Target, the ligand-binding domain of an AsnC/Lrp transcription regulator from Candidatus Lokiarchaeota: MEKIKMSTQDKVVAFILLVTDSVATQQIFHDVKKMDKVKEAHMIYGDYDLIIKVELNNLQEMTAFMMQLRKDFAVKKSSTLITLSEGNSS

Starting nanobody, numbered sequentially rather than by an antibody scheme: QVQLVESGGGLVQPRGSLRLSCAASGFISSIEFMSWYRQAPGKEREMVSTILIITGGSNYSDSVKGRFTISRDNAKNTVYLHMNSLKPEDTAVYYCNAFTQEGDPWGQGTQVTVSS

Predicted starting complex, target first:
């Protein structure tokens, strides 16, 4: 843990798994792909319906993005997997 | 499924300090991050500070940077807001929020009053 930390100034990269209403999955997929902060989006098979990759400038933007995403798209469930960086970076 | 209870508010002199607590119960393993917000009379609720549960990474609004510190005690499932160098403009009801896998519940709030 001592070699891995999240700075408030570091860019945040995360993967977000979403459970959506089945009738809305395809529309949500197309809508999230248009968002500037979304770098990848895929419809997936399994316990989740969508996975998206997002890049934000800081933690505050990340948490605001997640709250807004849930409000905008009627997401039933989400799981956020934030990537970790090692130590100091330039 | 997740309940939040804030405590630690009160009346304090300018330049004073307070520590707020937010105790989480219920389905706490679903919590991804926790935040403090505040709402002054006649104003909109605003973000104060956020902490990621897994990493401890944290962020602060510009108005509180250098004066407030967010922390978590994993053994107690409690998040703290350590407030130092308090100003009259910090007077507000402070709310705890948790972003969980299935929702984002709020606590009932705790009043902080900084006398002028």
């Amino acid at each position: 843990m001592e070699k891995i930390k999240m700075s408030t100034q570091d860019k945040v990269v995360a993967f977000i798994l979403l459970v959506t209403d089945s009738v809305a999955t395809q529309q949500i997929f197309h809508d999230v792909k248009k968002m500037d902060k979304v770098k990848e989006a895929h419809m997936i098979y399994g316990d989740y319906d969508l996975i998206i990759k997002v890049e934000l400038n800081n933690l505050q933007e990340m948490t605001a993005f997640m709250m807004q995403l849930r409000k905008d798209f009627a997401v039933k469930k989400s799981s956020t997997l934030i990537t970790l960086s090692e130590g100091n970076s330039s | 499924q997740v309940q939040l209870v804030e405590s630690g508010g009160g009346l304090v002199q300018p330049r004073g300090s307070l520590r707020l607590s937010c105790a989480a119960s219920g389905f706490i393993s679903s919590i991804e991050f926790m935040s403090w917000y505040r709402q002054a009379p006649g104003k909109e609720r605003e973000m104060v500070s956020t902490i990621l549960i897994i990493t401890g990474g944290s962020n602060y609004s510009d108005s509180v940077k250098g004066r407030f510190t967010i922390s978590r005690d994993n053994a107690k499932n409690t998040v703290y807001l350590h407030m130092n160098s308090l100003k009259p403009e910090d007077t507000a009801v402070y709310y705890c929020n948790a972003f969980t896998q299935e929702g984002d519940p709020w606590g009932q709030g705790t009043q902080v009053t900084v006398s002028s």

The site combined a helical face of the target (Leu59 to Arg70), an adjacent strand (Lys76 to Ile82) and the N-terminal loop. All structures and binding outcomes here were computed, not measured. Substitutions were always in the nanobody, and each variant was built on the running best.

The first variant combined Leu52 to Tyr, Asn97 to Met and Thr100 to Gln. Leu52 had rested on target Leu59 and Ile82, Asn97 had grazed Met67, and Thr100's backbone had hydrogen-bonded to Arg70. Interaction with the target was predicted to be disfavoured. Tyr52 added a hydrogen bond to target Thr63 and Met97 settled against Met67, so the contacts did not explain the loss.

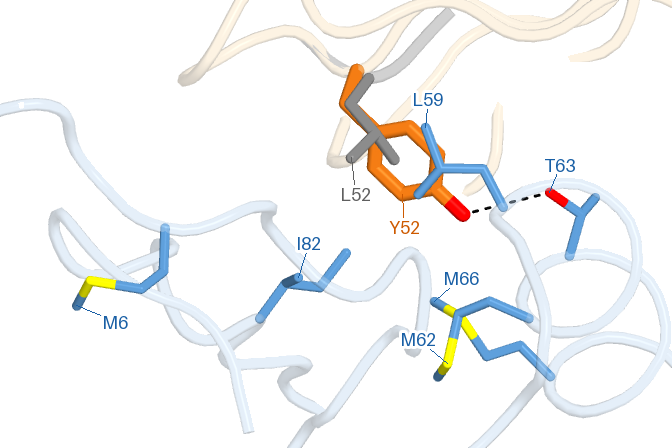
Leu52 to Tyr near target Leu59, Thr63 and Ile82, with the old side chain gray, the new one orange and target residues blue. These views use one predicted model apiece and draw its polar contacts as dashes; the discussion ignores those that don't recur across predictions.

Next came Phe33 to Tyr, Leu52 to Gly and Ser58 to Glu. Phe33 had lain against target Thr63 and Met66, and Ser58 had brushed Thr8 and Leu59. Against the running best, modelled binding was far inferior. Tyr33 kept its partners, but Gly52 left target Leu59 and Ile82, and the pose shifted. Losing that hydrophobic cover probably contributed.

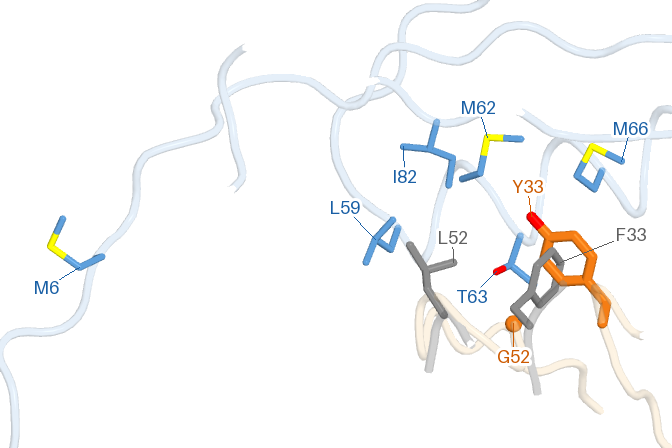
Phe33 to Tyr and Leu52 to Gly near target Leu59, Thr63, Met66 and Ile82.

Ser58 to Thr and Asn97 to Phe were tried with Glu102 to Met, replacing a residue that leaned on target Lys77. The predicted verdict was favorable, and this became the running best. Phe97 packed against target Met67, Met102 kept Lys77, and Thr58 hardly engaged. An aromatic ring against methionine was a plausible benefit, though not an isolated one.

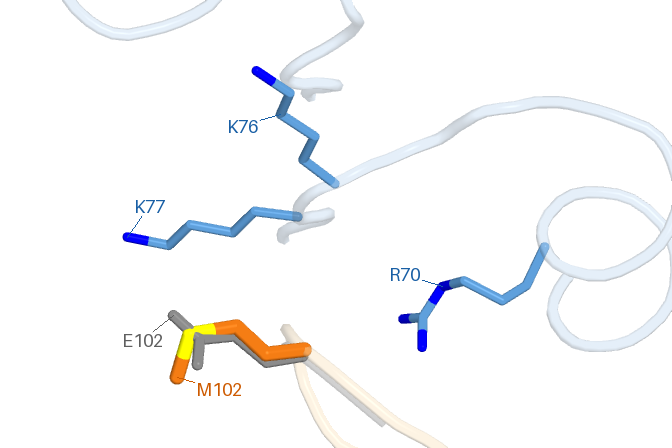
Glu102 to Met near target Arg70, Lys76 and Lys77.

Phe33 to Met, Thr58 to Ile and Phe99 to Gly removed two rings that both touched target Met66 and Met67, with Phe99 also reaching Arg70. The model suggested a much poorer binder. Met33 only skimmed the helix, while Ile58 and Gly99 had no lasting contact, likely leaving the target's methionines poorly covered.

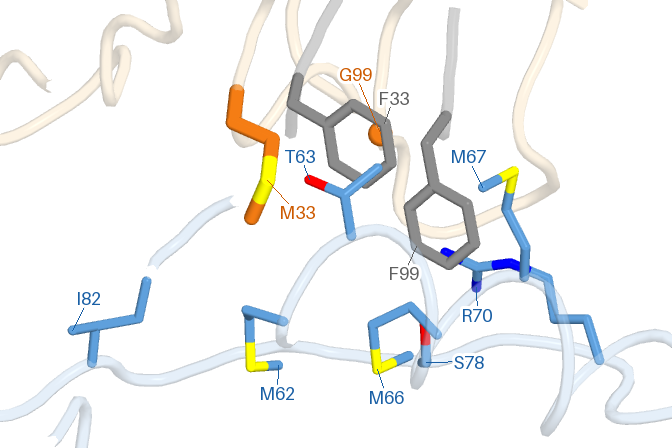
Phe33 to Met and Phe99 to Gly near target Thr63, Met66, Met67 and Arg70.

Thr50 to Asn and Ile54 to Tyr altered residues only lightly touching target Thr63 and Thr80, respectively. Together they produced a predicted loss in binding. Asn50 hydrogen-bonded to target Gln60, but Tyr54 found no partner, and the nanobody moved, pulling Phe33 off Thr63, Met66 and Met67. The new bond apparently did not compensate.

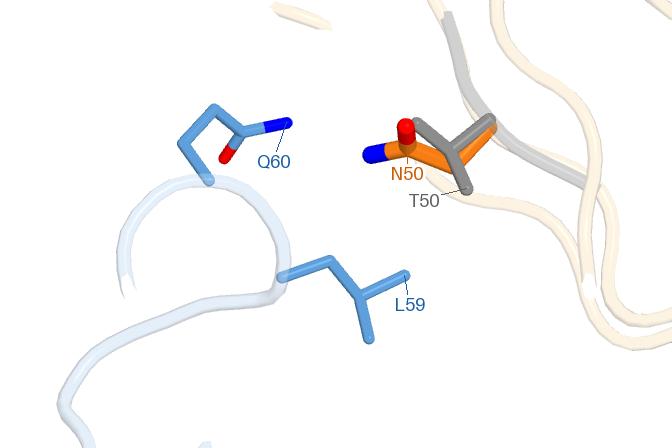
Thr50 to Asn near target Leu59 and Gln60, with the old binder laid onto the new pose.

Phe99 to Asp and Met102 to Glu put acids where side chains had packed against the target's methionines, Arg70 and Lys77. Computed binding deteriorated sharply. The pose shifted and both acids made only glancing contact, so nearby positive charge seemingly could not repay the lost packing.

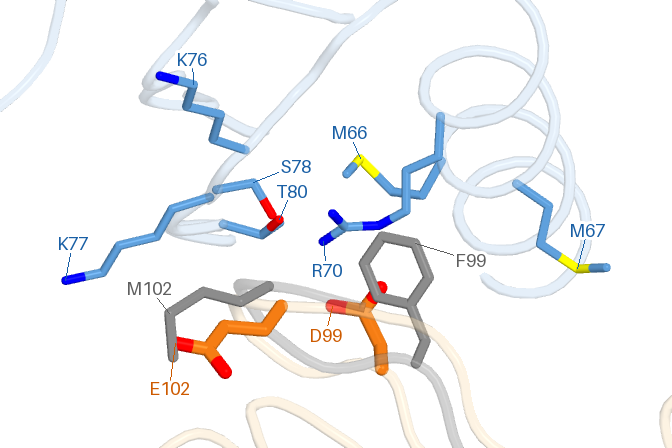
Phe99 to Asp and Met102 to Glu near target Met66, Met67, Arg70 and Lys77.

Thr58 to Ala, Asn59 to Thr and Phe97 to Trp followed. Asn59 had hydrogen-bonded to target Gln60, Thr58 had grazed Leu59, and Phe97 had covered Met67. Interaction was predicted to weaken. Trp97 reached target Thr63 as well, but Thr59 lacked the hydrogen bond, and in the shifted pose the nanobody's Asp104 lost its salt bridge to Arg70. Either loss could have mattered.

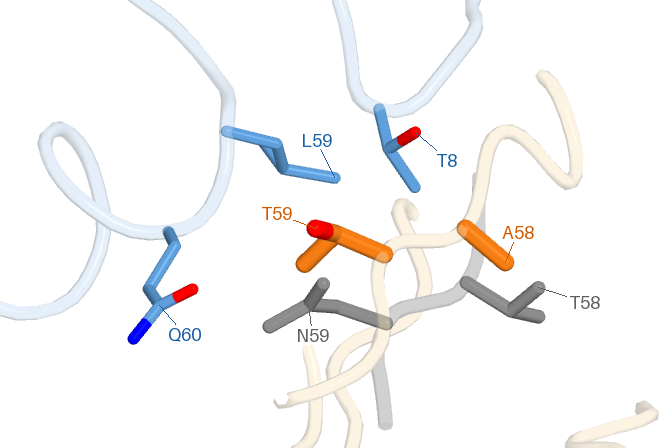
Asn59 to Thr and Thr58 to Ala near target Thr8, Leu59 and Gln60.

Glu32 to Leu and Gln101 to Tyr changed residues along the target strand, where Glu32 had hydrogen-bonded to Thr80 and its backbone, and Gln101 had paired backbones with Ser78. Predicted binding was far inferior, and the model could not place the nanobody reliably. Leucine cannot make glutamate's side-chain hydrogen bonds, one plausible cause.

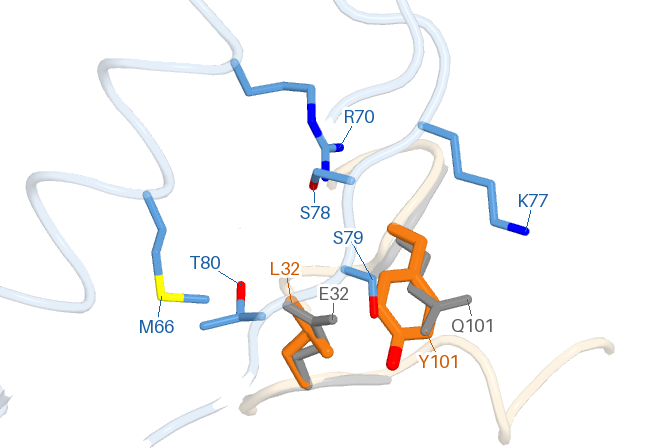
Gln101 to Tyr and Glu32 to Leu near target Lys77, Ser78 and Thr80, laid onto the earlier pose.

Asn59 to Ser and Phe99 to Trp revisited the partners of target Gln60 and of Met66, Met67 and Arg70. The computed verdict was unfavorable. Trp99 reached the same residues as Phe99, whereas Ser59 lost target Gln60. The larger ring evidently did not make up for that, and may have been a cost itself.

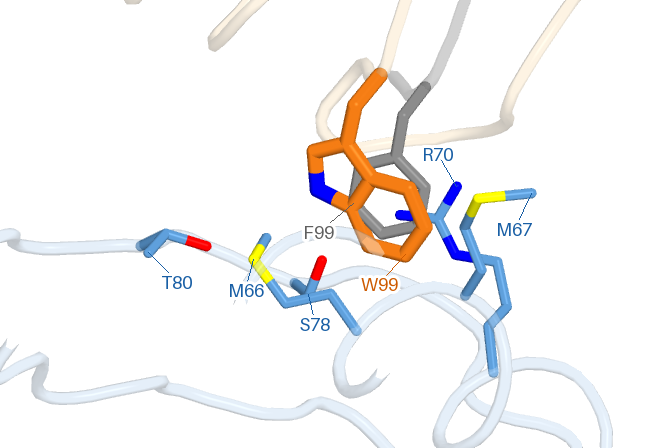
Phe99 to Trp near target Met66, Met67 and Arg70.

Met34 to Val, away from the interface, was combined with Phe99 to Asn and Asp104 to Asn, altering the ring on the target's methionines and the salt bridge to Arg70. This was predicted to be a better binder and became the running best. Asn99 hydrogen-bonded to target Thr80, while Asn104 touched Met66 and hydrogen-bonded to Arg70. The pose shifted, bringing framework Tyr37 onto target Gln60. Neutral amides may have suited this border between greasy helix and polar strand.

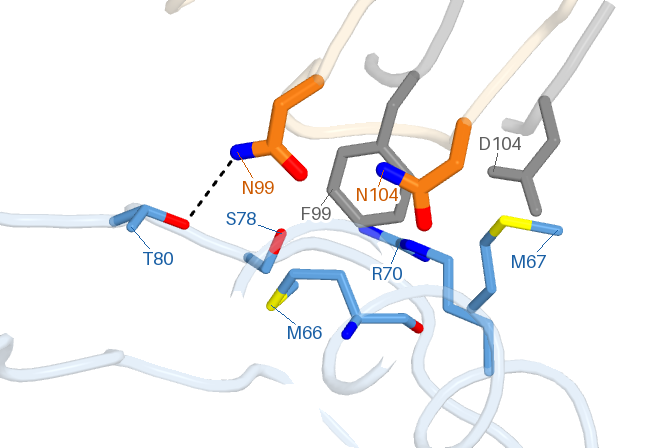
Phe99 to Asn and Asp104 to Asn near target Met66, Arg70 and Thr80.

Then came Thr50 to Ile, Phe97 to Gly and Gly103 to Lys. Thr50 now sat on target Leu59, Phe97 spanned Thr63 and Met67, and Gly103 brushed Arg70. The model gave a large loss in binding. Ile50 added target Gln60, but Gly97 lost the helix and Asn99 let go of Thr80. The missing ring was a likely culprit, and lysine near target Arg70 may also have hurt.

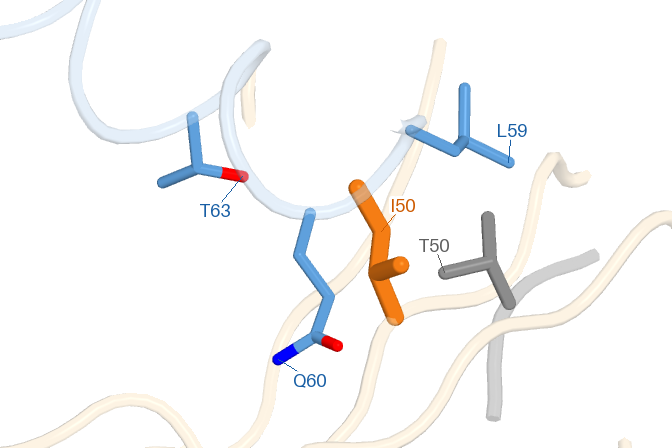
Thr50 to Ile near target Leu59, Gln60 and Thr63.

Glu32 to Tyr, Asn59 to Thr and Asn104 to His replaced the hydrogen-bonding partners of target Thr80 and Arg70, plus a light contact with the N-terminal loop. Predicted binding fell steeply, with no dependable docking. Both replacements of Glu32 had now accompanied this result, suggesting that it anchored the nanobody.

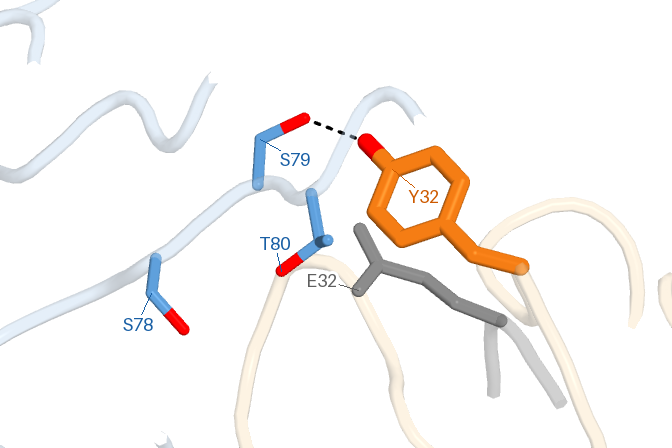
Glu32 to Tyr near target Ser78, Ser79 and Thr80.

Leu52 to Phe and Gly57 to Leu enlarged two CDR2 residues. Leu52 by now only skimmed target Met6 and Ile82, and Gly57 had no regular partner. Interaction was predicted to be favoured, making this the running best. Phe52 packed into target Met6, Leu59 and Ile82, and Leu57 reached Lys3 and Ile4. Both probably buried hydrophobic surface that the smaller residues had missed.

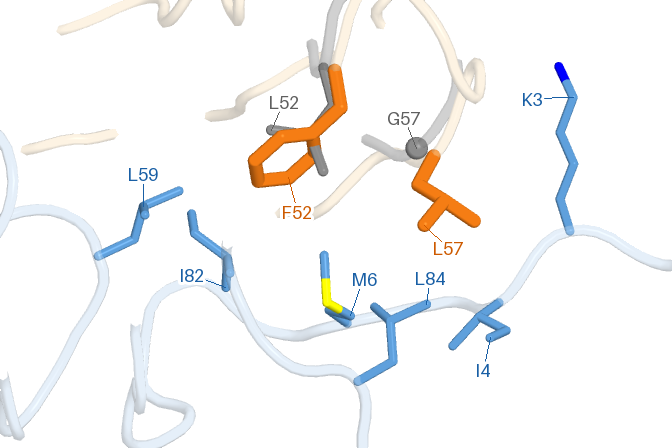
Leu52 to Phe and Gly57 to Leu near target Lys3, Ile4, Met6, Leu59 and Ile82.

Phe52 to Leu and Phe97 to Asn restored the starting residues at that patch and opposite target Thr63. Modelled binding was much worse than the running best. Leu52 only grazed target Ile82, and Asn97 scarcely reached Thr63, suggesting that at least one ring was needed.

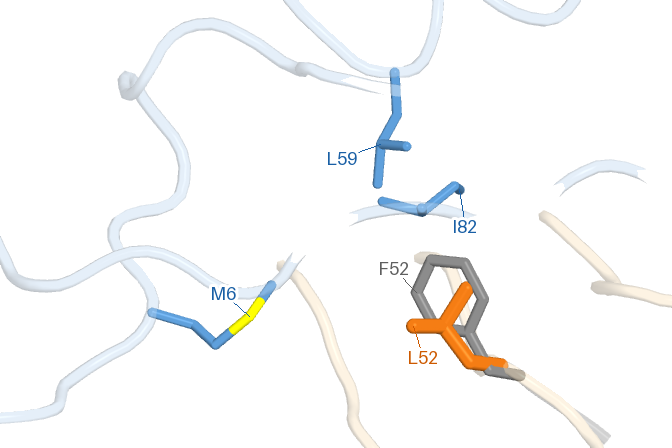
Phe52 to Leu near target Met6, Leu59 and Ile82.

Phe52 to Arg and Phe97 to Gln changed the same rings, alongside Met102 to Trp at the contact with target Lys77. The predicted verdict was strongly unfavorable, and no trustworthy pose emerged. Burying a charge in the hydrophobic patch would be expected to be costly, though any of the three could have contributed.

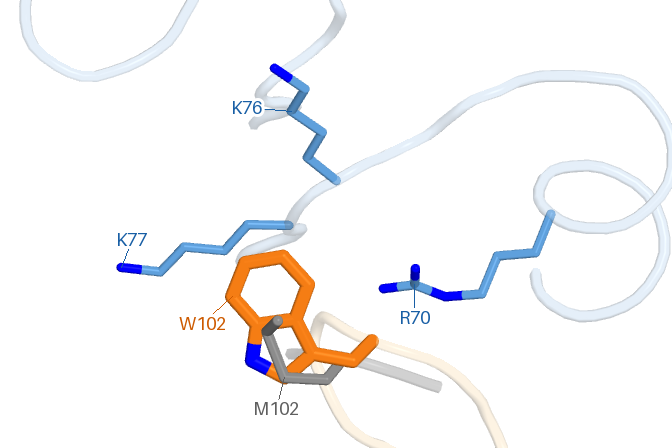
Met102 to Trp near target Arg70, Lys76 and Lys77, laid onto the earlier pose.

Phe52 to Trp came with Asn59 to Phe and Thr100 to Glu. Asn59 had lain along target Met6, Ser7 and Thr8, and Thr100 had brushed Arg70 and Ser78. The prediction was a far poorer binder. Trp52 spread across the target helix and strand, but the pose shifted and the nanobody's Tyr37 lost Gln60 and Thr63. The extra bulk may have displaced the framework.

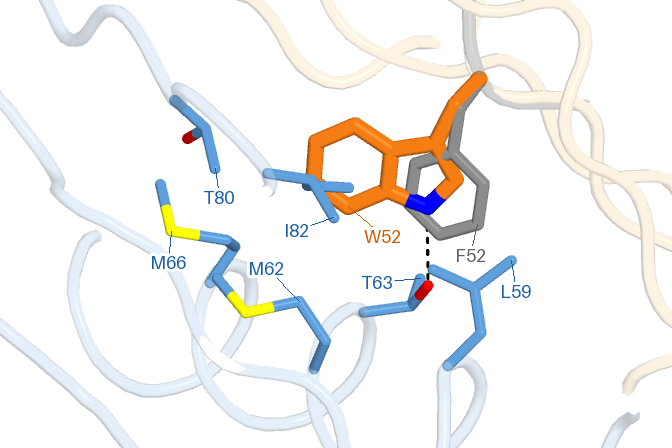
Phe52 to Trp near target Leu59, Thr63, Met66 and Ile82, with the old binder laid onto the new pose.

Gly56 to Glu, Phe97 to Asn and Asn99 to Met altered a slight contact with target Lys3, the ring on Thr63 and the hydrogen bond to Thr80. They produced a large computed loss. Met99 touched target Met66, but Glu56 found no partner and Asn97 only grazed Met67. Giving up both ring and hydrogen bond probably outweighed the new packing.

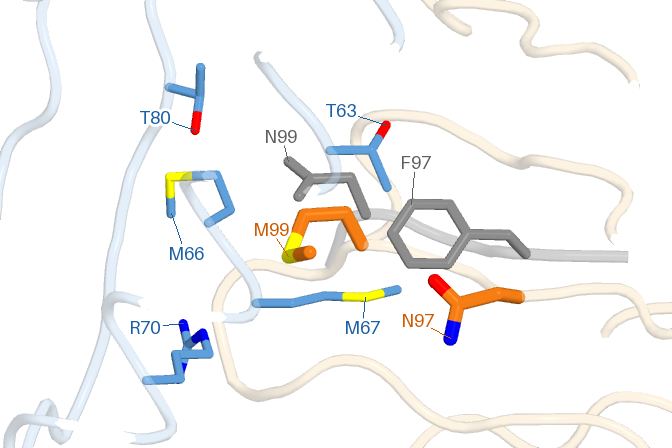
Asn99 to Met and Phe97 to Asn near target Thr63, Met66, Met67 and Thr80.

Phe97 to Asn was also paired with Asn104 to Arg, changing the residues on target Thr63 and Met66. Predicted binding dropped severely, with no settled pose. Repulsion from target Arg70 may have compounded the loss of the ring.

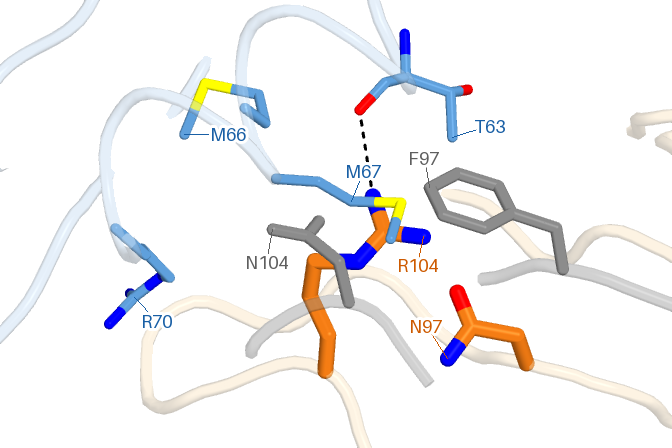
Asn104 to Arg and Phe97 to Asn near target Thr63, Met66, Met67 and Arg70.

The best design overall carried Met34 to Val, Leu52 to Phe, Gly57 to Leu, Ser58 to Thr, Asn97 to Phe, Phe99 to Asn, Glu102 to Met and Asp104 to Asn. It was predicted to bind far better than the start, with a confidently modelled interface.

Its sequence: QVQLVESGGGLVQPRGSLRLSCAASGFISSIEFVSWYRQAPGKEREMVSTIFIITGLTNYSDSVKGRFTISRDNAKNTVYLHMNSLKPEDTAVYYCFANTQMGNPWGQGTQVTVSS

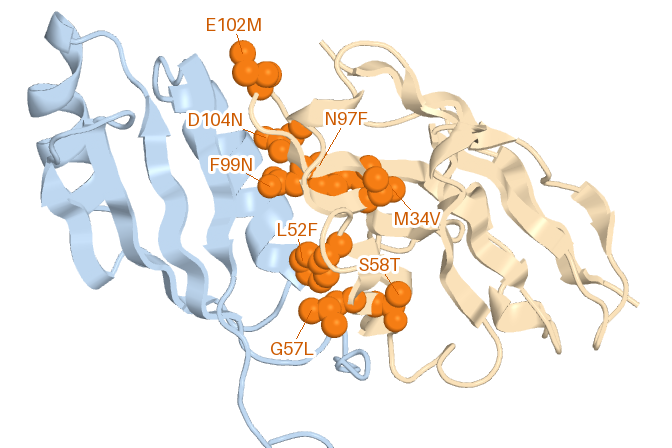
The final complex, with the target pale blue, the binder pale orange and side chains differing from the start as orange spheres.

No substitution was tested alone, so the lessons are inferences. On the target strand, the predictions favored Glu32 and a neutral Asn99 hydrogen-bonding to Thr80, with Gln101 pairing backbones with Ser78 and Met102 against Lys77. Across the target's Met6, Leu59 and Ile82 they favored Phe52, with Leu57 reaching Lys3 and Ile4. On the helix they favored Phe97 against target Thr63 and Asn104 against Met66, supported by framework Tyr37, Met47 and Trp106.

The predictions argued against replacing Glu32, putting small or polar residues at 97, and adding positive charge at 103 or 104 near target Arg70. They also disfavoured every variant with tryptophan at 52, 97, 99 or 102, even where it touched more of the target.